Designing a minibinder for an AraC-type sugar-binding domain

The target, a bacterial AraC-type arabinose-binding/dimerisation domain: MAETQNDPLLPGYSFNAHLVTGLTPIEAQGYLDFFIDRPLGMKGYILNLTIRGEGVINNHGEQFVCRPGDMLLFPPGEIHHYGRHPDASEWYHQWVYFRPRAYWHEWLNWPTIFAQTGFFRPDEQWQARFGELFGQIVDAGQGRGAIPNCWR

The starting binder, 63 residues long: MKNIKISILAAKSEDGSYLILFDIIVDGEIEILALYLTKNEEDAKKMEKKLERKAKEYKEENE

Predicted structure:
Amino acid sequence: MAETQNDPLLPGYSFNAHLVTGLTPIEAQGYLDFFIDRPLGMKGYILNLTIRGEGVINNHGEQFVCRPGDMLLFPPGEIHHYGRHPDASEWYHQWVYFRPRAYWHEWLNWPTIFAQTGFFRPDEQWQARFGELFGQIVDAGQGRGAIPNCWR
Amino acid sequence: MKNIKISILAAKSEDGSYLILFDIIVDGEIEILALYLTKNEEDAKKMEKKLERKAKEYKEENE
């Protein structure tokens, strides 16, 4: 049936495209200040880079606090339960959603914090360049031709 | 005329992991996105070199 939500930052977005990117600028008590809860995960991967504030990730009774520079990888099927850390005034994070391809499972075998959630934090000398490049990827996924297909 | 932008970055974590990030952006849209993580420095260097060669070939083929 027809798509009813065109904003990938809000619940109800379908993620039908092979690649979707965004920036989620959560402010305490703002309109995005809610937890994402996908107990069956998604079909694709999500890369999540925290750029401001703190987020909290929950899975099977475990908790991880992500801070600026922390990158998380949620593989297909991994539980999604995350939001702004209650003691932080904000959580700004950039993200890339992409559907699996044959070579990804061999390339994306990241060290995990718990369950299947991967973690990578570039050391200090790489932080600025890594953030810049990831930001360029996120921007390109939000370009005119990268607007989610649910409103085309 | 296509506007092609190619980026390669090998970033190291404090725990000794290497993430190779490679993308090709054509006319403002992502054409290729690849990520490769390894704890082996020599594997990371080999992958970076392989992707540099891929980038050169892509530019020559798509001018």
């Amino acid at each position: 049936m027809a798509e009813t939500q065109n904003d990938p930052l809000l619940p109800g977005y379908s993620f039908n495209a092979h690649l979707v990117t965004g920036l989620t600028p959560i402010e305490a008590q703002g309109y995005l200040d809610f937890f994402i809860d996908r107990p069956l995960g998604m079909k694709g991967y999500i890369l999540n880079l925290t750029i401001r504030g703190e987020g909290v990730i929950n899975n099977h009774g475990e908790q991880f606090v992500c801070r600026p520079g922390d990158m998380l990888l949620f593989p297909p099927g991994e539980i999604h339960h995350y939001g702004r850390h209650p003691d932080a005034s904000e959580w700004y994070h950039q993200w890339v959603y992409f559907r699996p391809r044959a070579y990804w499972h061999e390339w994306l075998n990241w060290p995990t914090i718990f369950a299947q959630t991967g973690f990578f934090r570039p050391d200090e000398q790489w932080q600025a360049r890594f953030g810049e490049l990831f930001g360029q990827i996120v921007d390109a996924g939000q370009g005119r031709g990268a607007i989610p297909n649910c409103w085309r | 005329m296509k506007n092609i932008k190619i980026s390669i970055l090998a970033a190291k974590s404090e725990d000794g992991s290497y993430l190779i990030l490679f993308d090709i952006i054509v006319d403002g849209e992502i054409e290729i996105l690849a990520l490769y993580l390894t704890k082996n420095e020599e594997d990371a260097k080999k992958m970076e070199k392989k992707l540099e060669r891929k980038a050169k070939e892509y530019k020559e083929e798509n001018e």

The binder lays three strands across a largely hydrophobic site. Its first two meet the target's Phe120 and the helical stretch from Trp126 to Ala140, while its third strand and its helix reach the target's Trp107. All structures and binding effects here are computed, and none are measured. Every mutation is in the binder, and each variant is compared with the reference, the best design so far.

Do serine 7 to glutamine, leucine 19 to isoleucine and isoleucine 30 to histidine do anything to binding?

Result: Yes, they greatly weaken predicted binding, and no reliable complex emerges. In the reference, Ser7 touches the target's Leu133, Leu19 its Trp110, Phe120 and Phe130, and Ile30 its Leu19, Ile137 and Ala140. Polar histidine may suit that greasy patch poorly, but any of the mutations could be responsible.

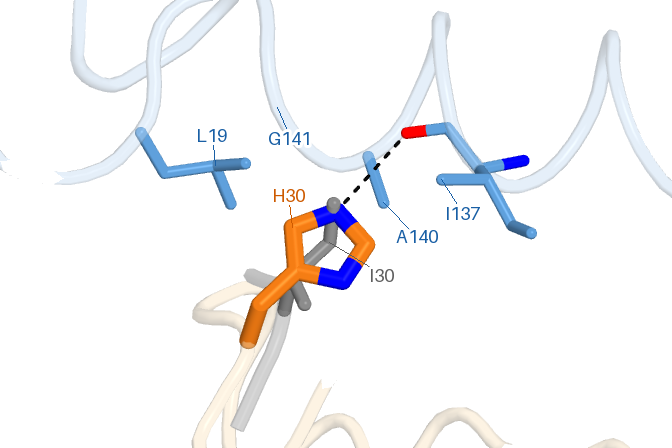
Isoleucine 30 to histidine near the target's Leu19, Ile137 and Ala140, with the old side chain gray, the new one orange and target residues blue. These views use one predicted model apiece and draw its polar contacts as dashes; only those that persist from model to model count as bonds in the text.

With leucine 19 to phenylalanine and glutamate 29 to leucine, does the binder become less sticky?

Result: Yes, it is predicted to be far less sticky. Leu29 reaches the target's Arg144, but Phe19 loses its Trp110, and the binder's Leu37 loses a backbone hydrogen bond to the target's Trp107. The bulkier ring may push the strands out of place.

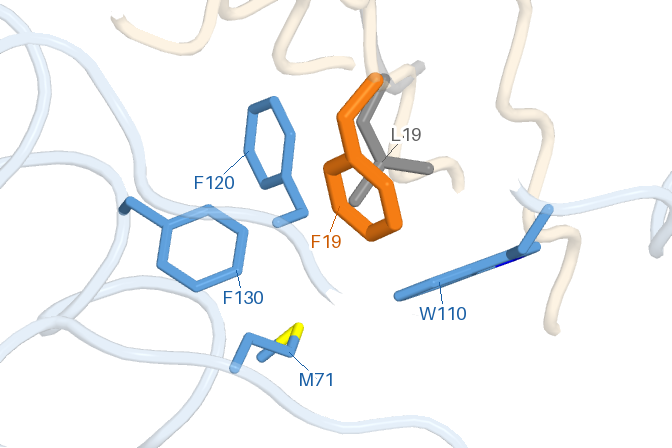
Leucine 19 to phenylalanine beside the target's Trp110, Phe120 and Phe130.

Would leucine 35 to isoleucine and tyrosine 36 to phenylalanine tighten or loosen the grip?

Result: Neither, by prediction, so the reference stays. These third-strand positions keep their partners, the target's Leu47 and Trp107 respectively. The tyrosine hydroxyl appears dispensable.

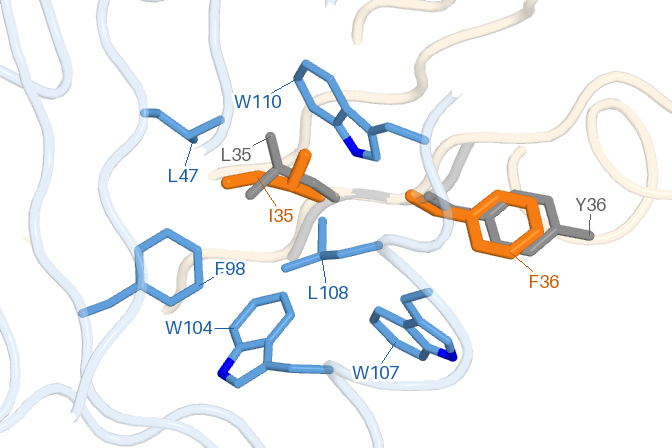
Leucine 35 to isoleucine and tyrosine 36 to phenylalanine near the target's Leu47 and Trp107.

Is the variant with phenylalanine 22 to glutamate and leucine 35 to valine a tighter or a looser binder?

Result: Tighter, as modelled, and it becomes the reference. Phe22, on the second strand, had no stable partner, whereas Glu22 hydrogen-bonds to the target's Trp151, whose ring NH can donate to a carboxylate. Val35 keeps the target's Leu47 and adds its Leu108. Either mutation could account for the gain.

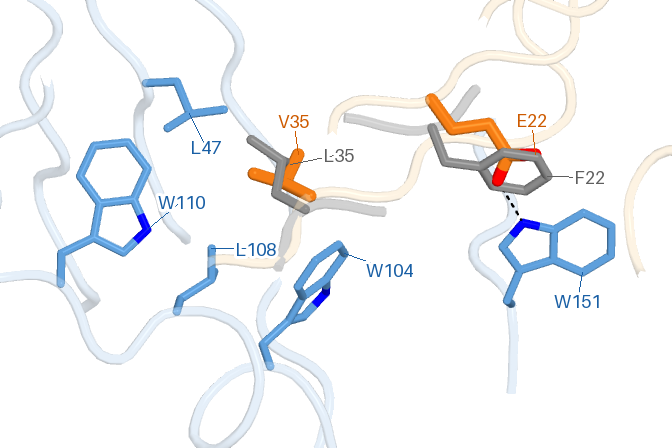
Leucine 35 to valine and phenylalanine 22 to glutamate with the target's Leu47, Leu108 and Trp151.

Do leucine 33 to phenylalanine and leucine 51 to phenylalanine make the binder less effective?

Result: No, it is predicted to bind more effectively, and both are carried forward. Leu33 rested only on the target's Ile137, while Phe33 also reaches its Leu47, Val96, Phe98 and Trp104, apparently filling a hydrophobic pocket. In the binder's helix, Phe51 settles against the target's Trp107, which leucine only grazed.

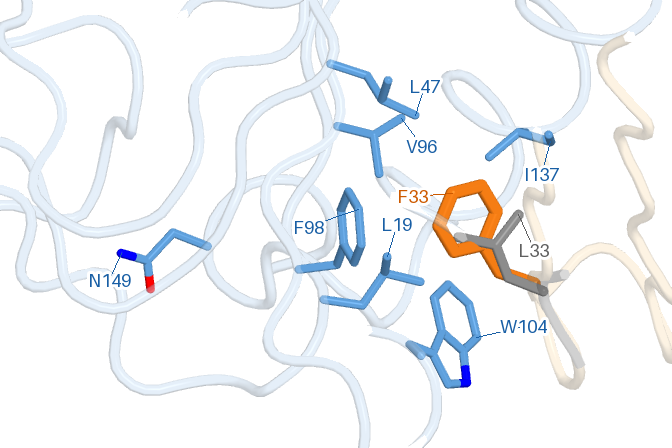
Leucine 33 to phenylalanine among the target's Leu47, Val96, Phe98, Trp104 and Ile137.

Do leucine 21 to lysine, glutamate 29 to aspartate and methionine 47 to phenylalanine affect binding?

Result: Yes, predicted binding falls sharply, with no dependable placement on the target. Leu21 lay among the target's Phe130, Leu133, Phe134 and Ile137, where burying a charge is probably costly. The replacement of Met47, which touched the target's Trp107, may also contribute, while Glu29 had little contact to lose.

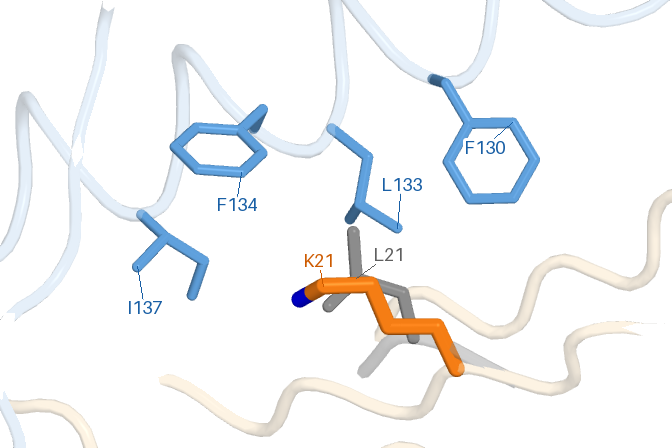
Leucine 21 to lysine beside the target's Phe130, Leu133, Phe134 and Ile137.

With glutamate 14 to aspartate and leucine 19 to phenylalanine, is the binder less sticky?

Result: Yes, much less so in the prediction. Asp14, in a loop, keeps both the backbone hydrogen bond and the like-charge clash with the target's Asp123. Phe19 adds the target's Met71 and Phe130, but the binder's residue 30 loses a backbone hydrogen bond to the target's Ala140. Again, the ring may gain contacts by displacing its neighbours.

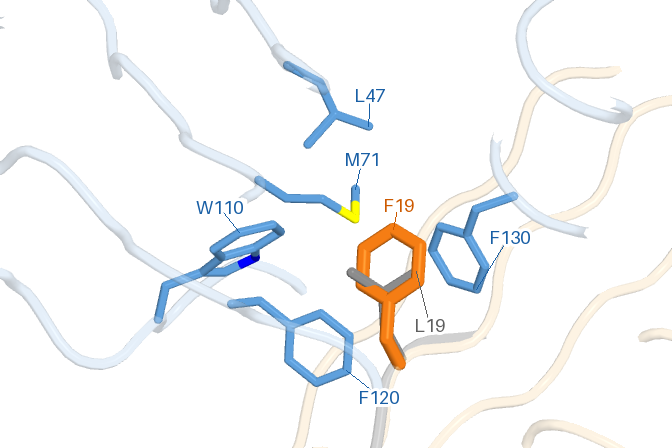
Leucine 19 to phenylalanine near the target's Met71, Trp110, Phe120 and Phe130.

Would lysine 12 to glutamate, glutamate 14 to phenylalanine and leucine 21 to lysine tighten or loosen the grip?

Result: Loosen it greatly, by prediction, leaving no credible complex. Lys12 and Glu14 both made backbone hydrogen bonds with the target's Asp123, an acid that Glu12 might repel. Lys21 is the common suspect here and in its earlier appearance, though it is never tested alone.

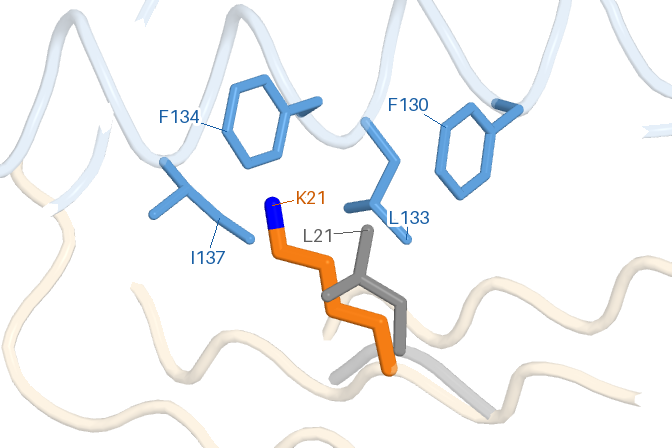
Leucine 21 to lysine, overlaid on the reference pose, near the target's Phe130, Leu133, Phe134 and Ile137.

Is the variant with serine 17 to asparagine, glutamate 29 to lysine and isoleucine 30 to leucine tighter or looser?

Result: Tighter, as computed, making it the new reference. Asn17 adds the target's Pro111 to serine's contact with Phe120. Leu30 keeps the backbone bond to the target's Ala140 and shifts from its Leu19 and Ile137 toward Gly141, where the lack of a side chain may leave room. Lys29 sits near the target's like-charged Arg144, so its contacts do not explain the gain.

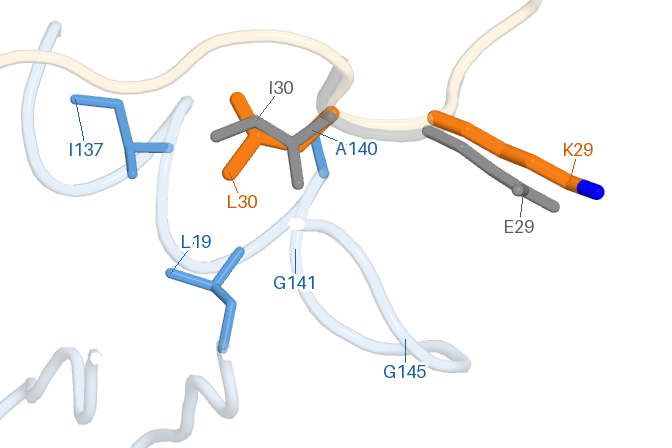
Isoleucine 30 to leucine and glutamate 29 to lysine near the target's Ile137, Ala140 and Gly141.

Do tyrosine 18 to phenylalanine and lysine 29 to leucine make the binder less effective?

Result: No, predicted binding is about equal, and neither is kept. Residue 18 goes from grazing the target's Phe120 to having no stable partner. Leu29 replaces the charge clash with packing against the target's Arg144, to no evident benefit. This tolerance points toward Phe19 as the problem in the earlier variant containing Leu29.

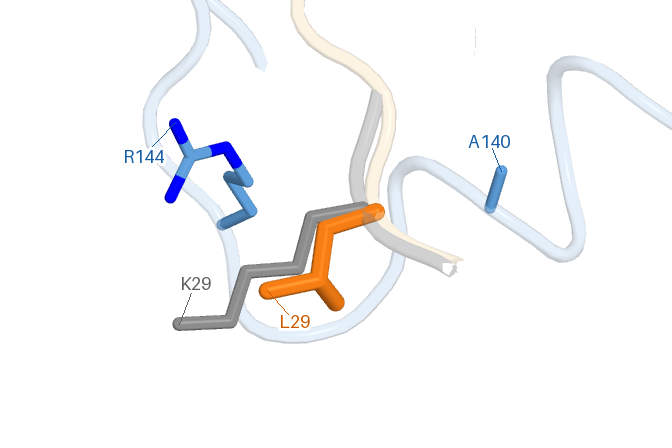
Lysine 29 to leucine beside the target's Ala140 and Arg144.

Do leucine 21 to isoleucine and glutamate 31 to aspartate change binding at all?

Result: Yes, they are predicted to weaken it. Ile21 keeps the target's Phe130, Leu133 and Ile137 but loses Phe134, suggesting that shape matters here as well as hydrophobicity. Residue 31 only skims the target's C-terminal loop in either form.

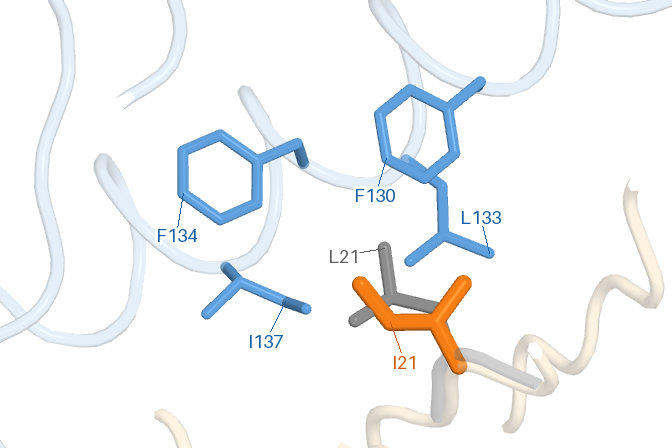
Leucine 21 to isoleucine among the target's Phe130, Leu133, Phe134 and Ile137.

With aspartate 23 to proline, leucine 30 to isoleucine and valine 35 to isoleucine, does the binder become less sticky?

Result: Yes, far less sticky, as modelled. Pro23 gives up aspartate's hydrogen bond to the target's Gln136 and, lacking a backbone NH, may distort the second strand. Ile30 trades the target's Gly141 for Ile137. Ile35 packs more fully against the target's Leu47, Trp104 and Leu108, but the binder's Leu19 and Leu21 both lose aromatic contacts.

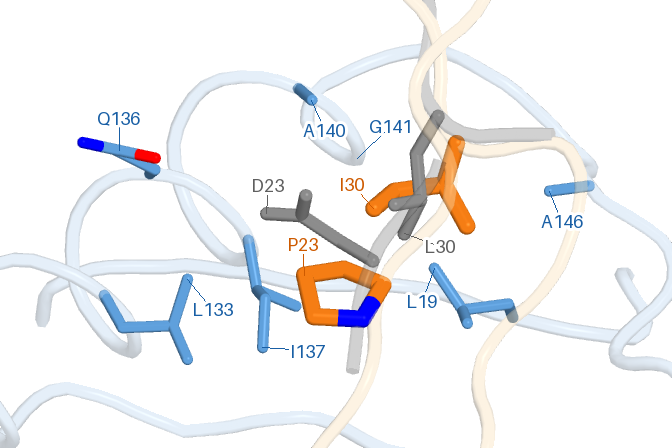
Leucine 30 to isoleucine and aspartate 23 to proline near the target's Gln136, Ile137 and Ala140.

Would isoleucine 25 to valine and phenylalanine 33 to leucine tighten or loosen the grip?

Result: Loosen it, by prediction. Leu33 retains only the target's Ile137, supporting the idea that the ring fills the pocket. The shorter Val25 also loses the target's Gln136, as do the hydrogen bonds from the binder's Ser7 and Asp23, so the cost may be shared.

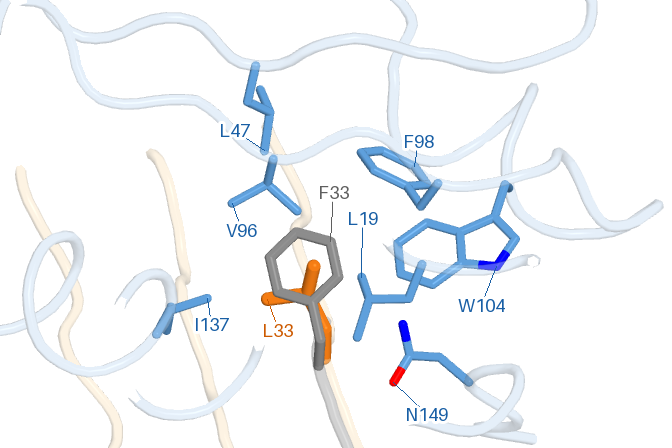
Phenylalanine 33 to leucine among the target's Leu47, Val96, Phe98, Trp104 and Ile137.

Is the variant with leucine 19 to serine, leucine 30 to serine and methionine 47 to phenylalanine tighter or looser?

Result: Far looser, as computed, with no trustworthy bound structure. Small, polar serines probably cannot replace the leucines' packing on the target's aromatic patch and on its Ala140 and Gly141. Met47, which touched the target's Trp107 and Trp151, changes too, so the causes cannot be separated.

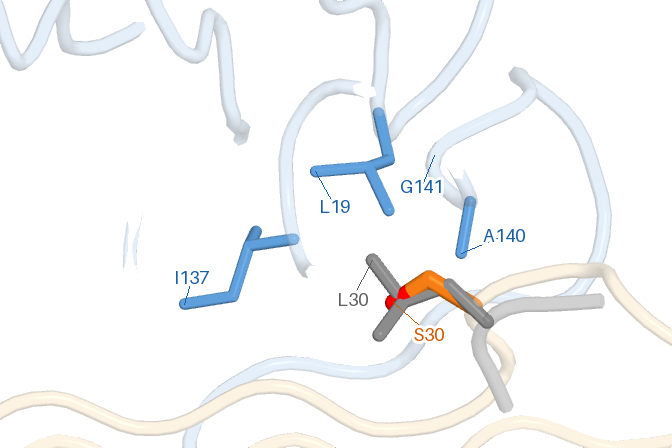
Leucine 30 to serine near the target's Ile137, Ala140 and Gly141.

Do serine 13 to valine and phenylalanine 33 to isoleucine make the binder less effective?

Result: Yes, predicted binding is much poorer, and the binder's position becomes uncertain. Isoleucine likely underfills the pocket that Phe33 occupied. However, leucine there still gives a complex, so branching close to the backbone, or crowding of the target's Phe120 by Val13, may add to the loss.

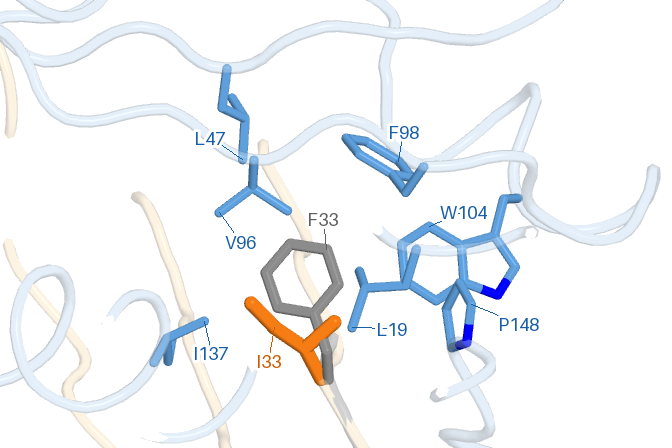
Phenylalanine 33 to isoleucine, overlaid on the reference pose, near the target's Val96, Phe98 and Trp104.

Do leucine 30 to isoleucine and lysine 50 to leucine do anything to binding?

Result: Yes, they weaken predicted binding. Ile30 swings from the target's Gly141 back toward its Leu19 and Ile137. In the helix, Leu50 loses lysine's contact with the target's Trp151, perhaps because it is too short to lie along the ring.

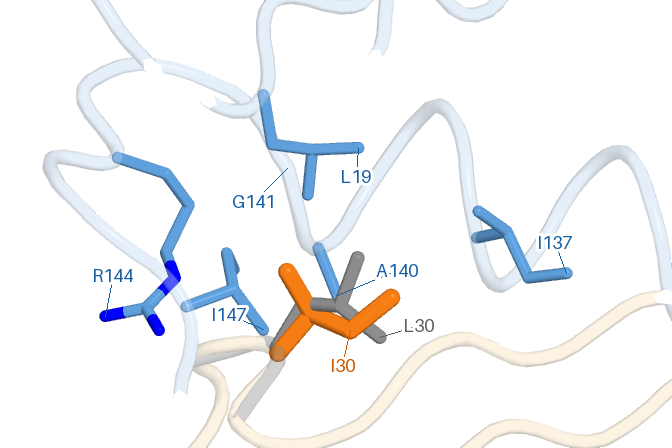
Leucine 30 to isoleucine near the target's Leu19, Ile137, Ala140 and Gly141.

The best design overall, predicted to bind far better than the start, carries Asn17, Glu22, Lys29, Leu30, Phe33, Val35 and Phe51: MKNIKISILAAKSEDGNYLILEDIIVDGKLEIFAVYLTKNEEDAKKMEKKFERKAKEYKEENE

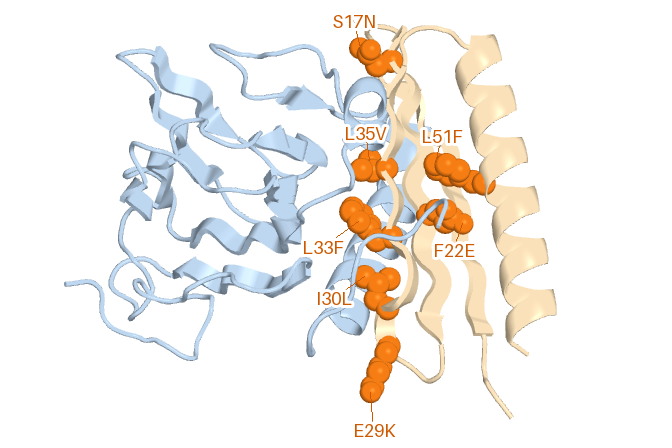
The final complex, with the target pale blue, the binder pale orange and side chains that differ from the start as orange spheres.

The predictions favor hydrophobic side chains of the right shape along the binder's strands: leucine at 19 against the target's Trp110, Phe120 and Phe130, leucine at 21 reaching its Phe134, leucine at 30 over its Ala140 and Gly141, and phenylalanine at 33 in the pocket by its Val96, Phe98 and Trp104. They also favor the binder's Met47, Lys50 and Phe51 covering the target's Trp107 and Trp151, although Glu22's bond to Trp151 does not persist in the final model. Around this core, they favor keeping hydrogen bonds to the target's Gln136 and to the backbone of its Trp107, Asp123 and Ala140.

Binder positions 18, 29, 35 and 36 look more forgiving. Since mutations always come in groups, the cautions are inferences: the predictions favor avoiding a ring at 19, charged or polar side chains at 19, 21 and 30, proline at 23, and anything smaller than phenylalanine at 33.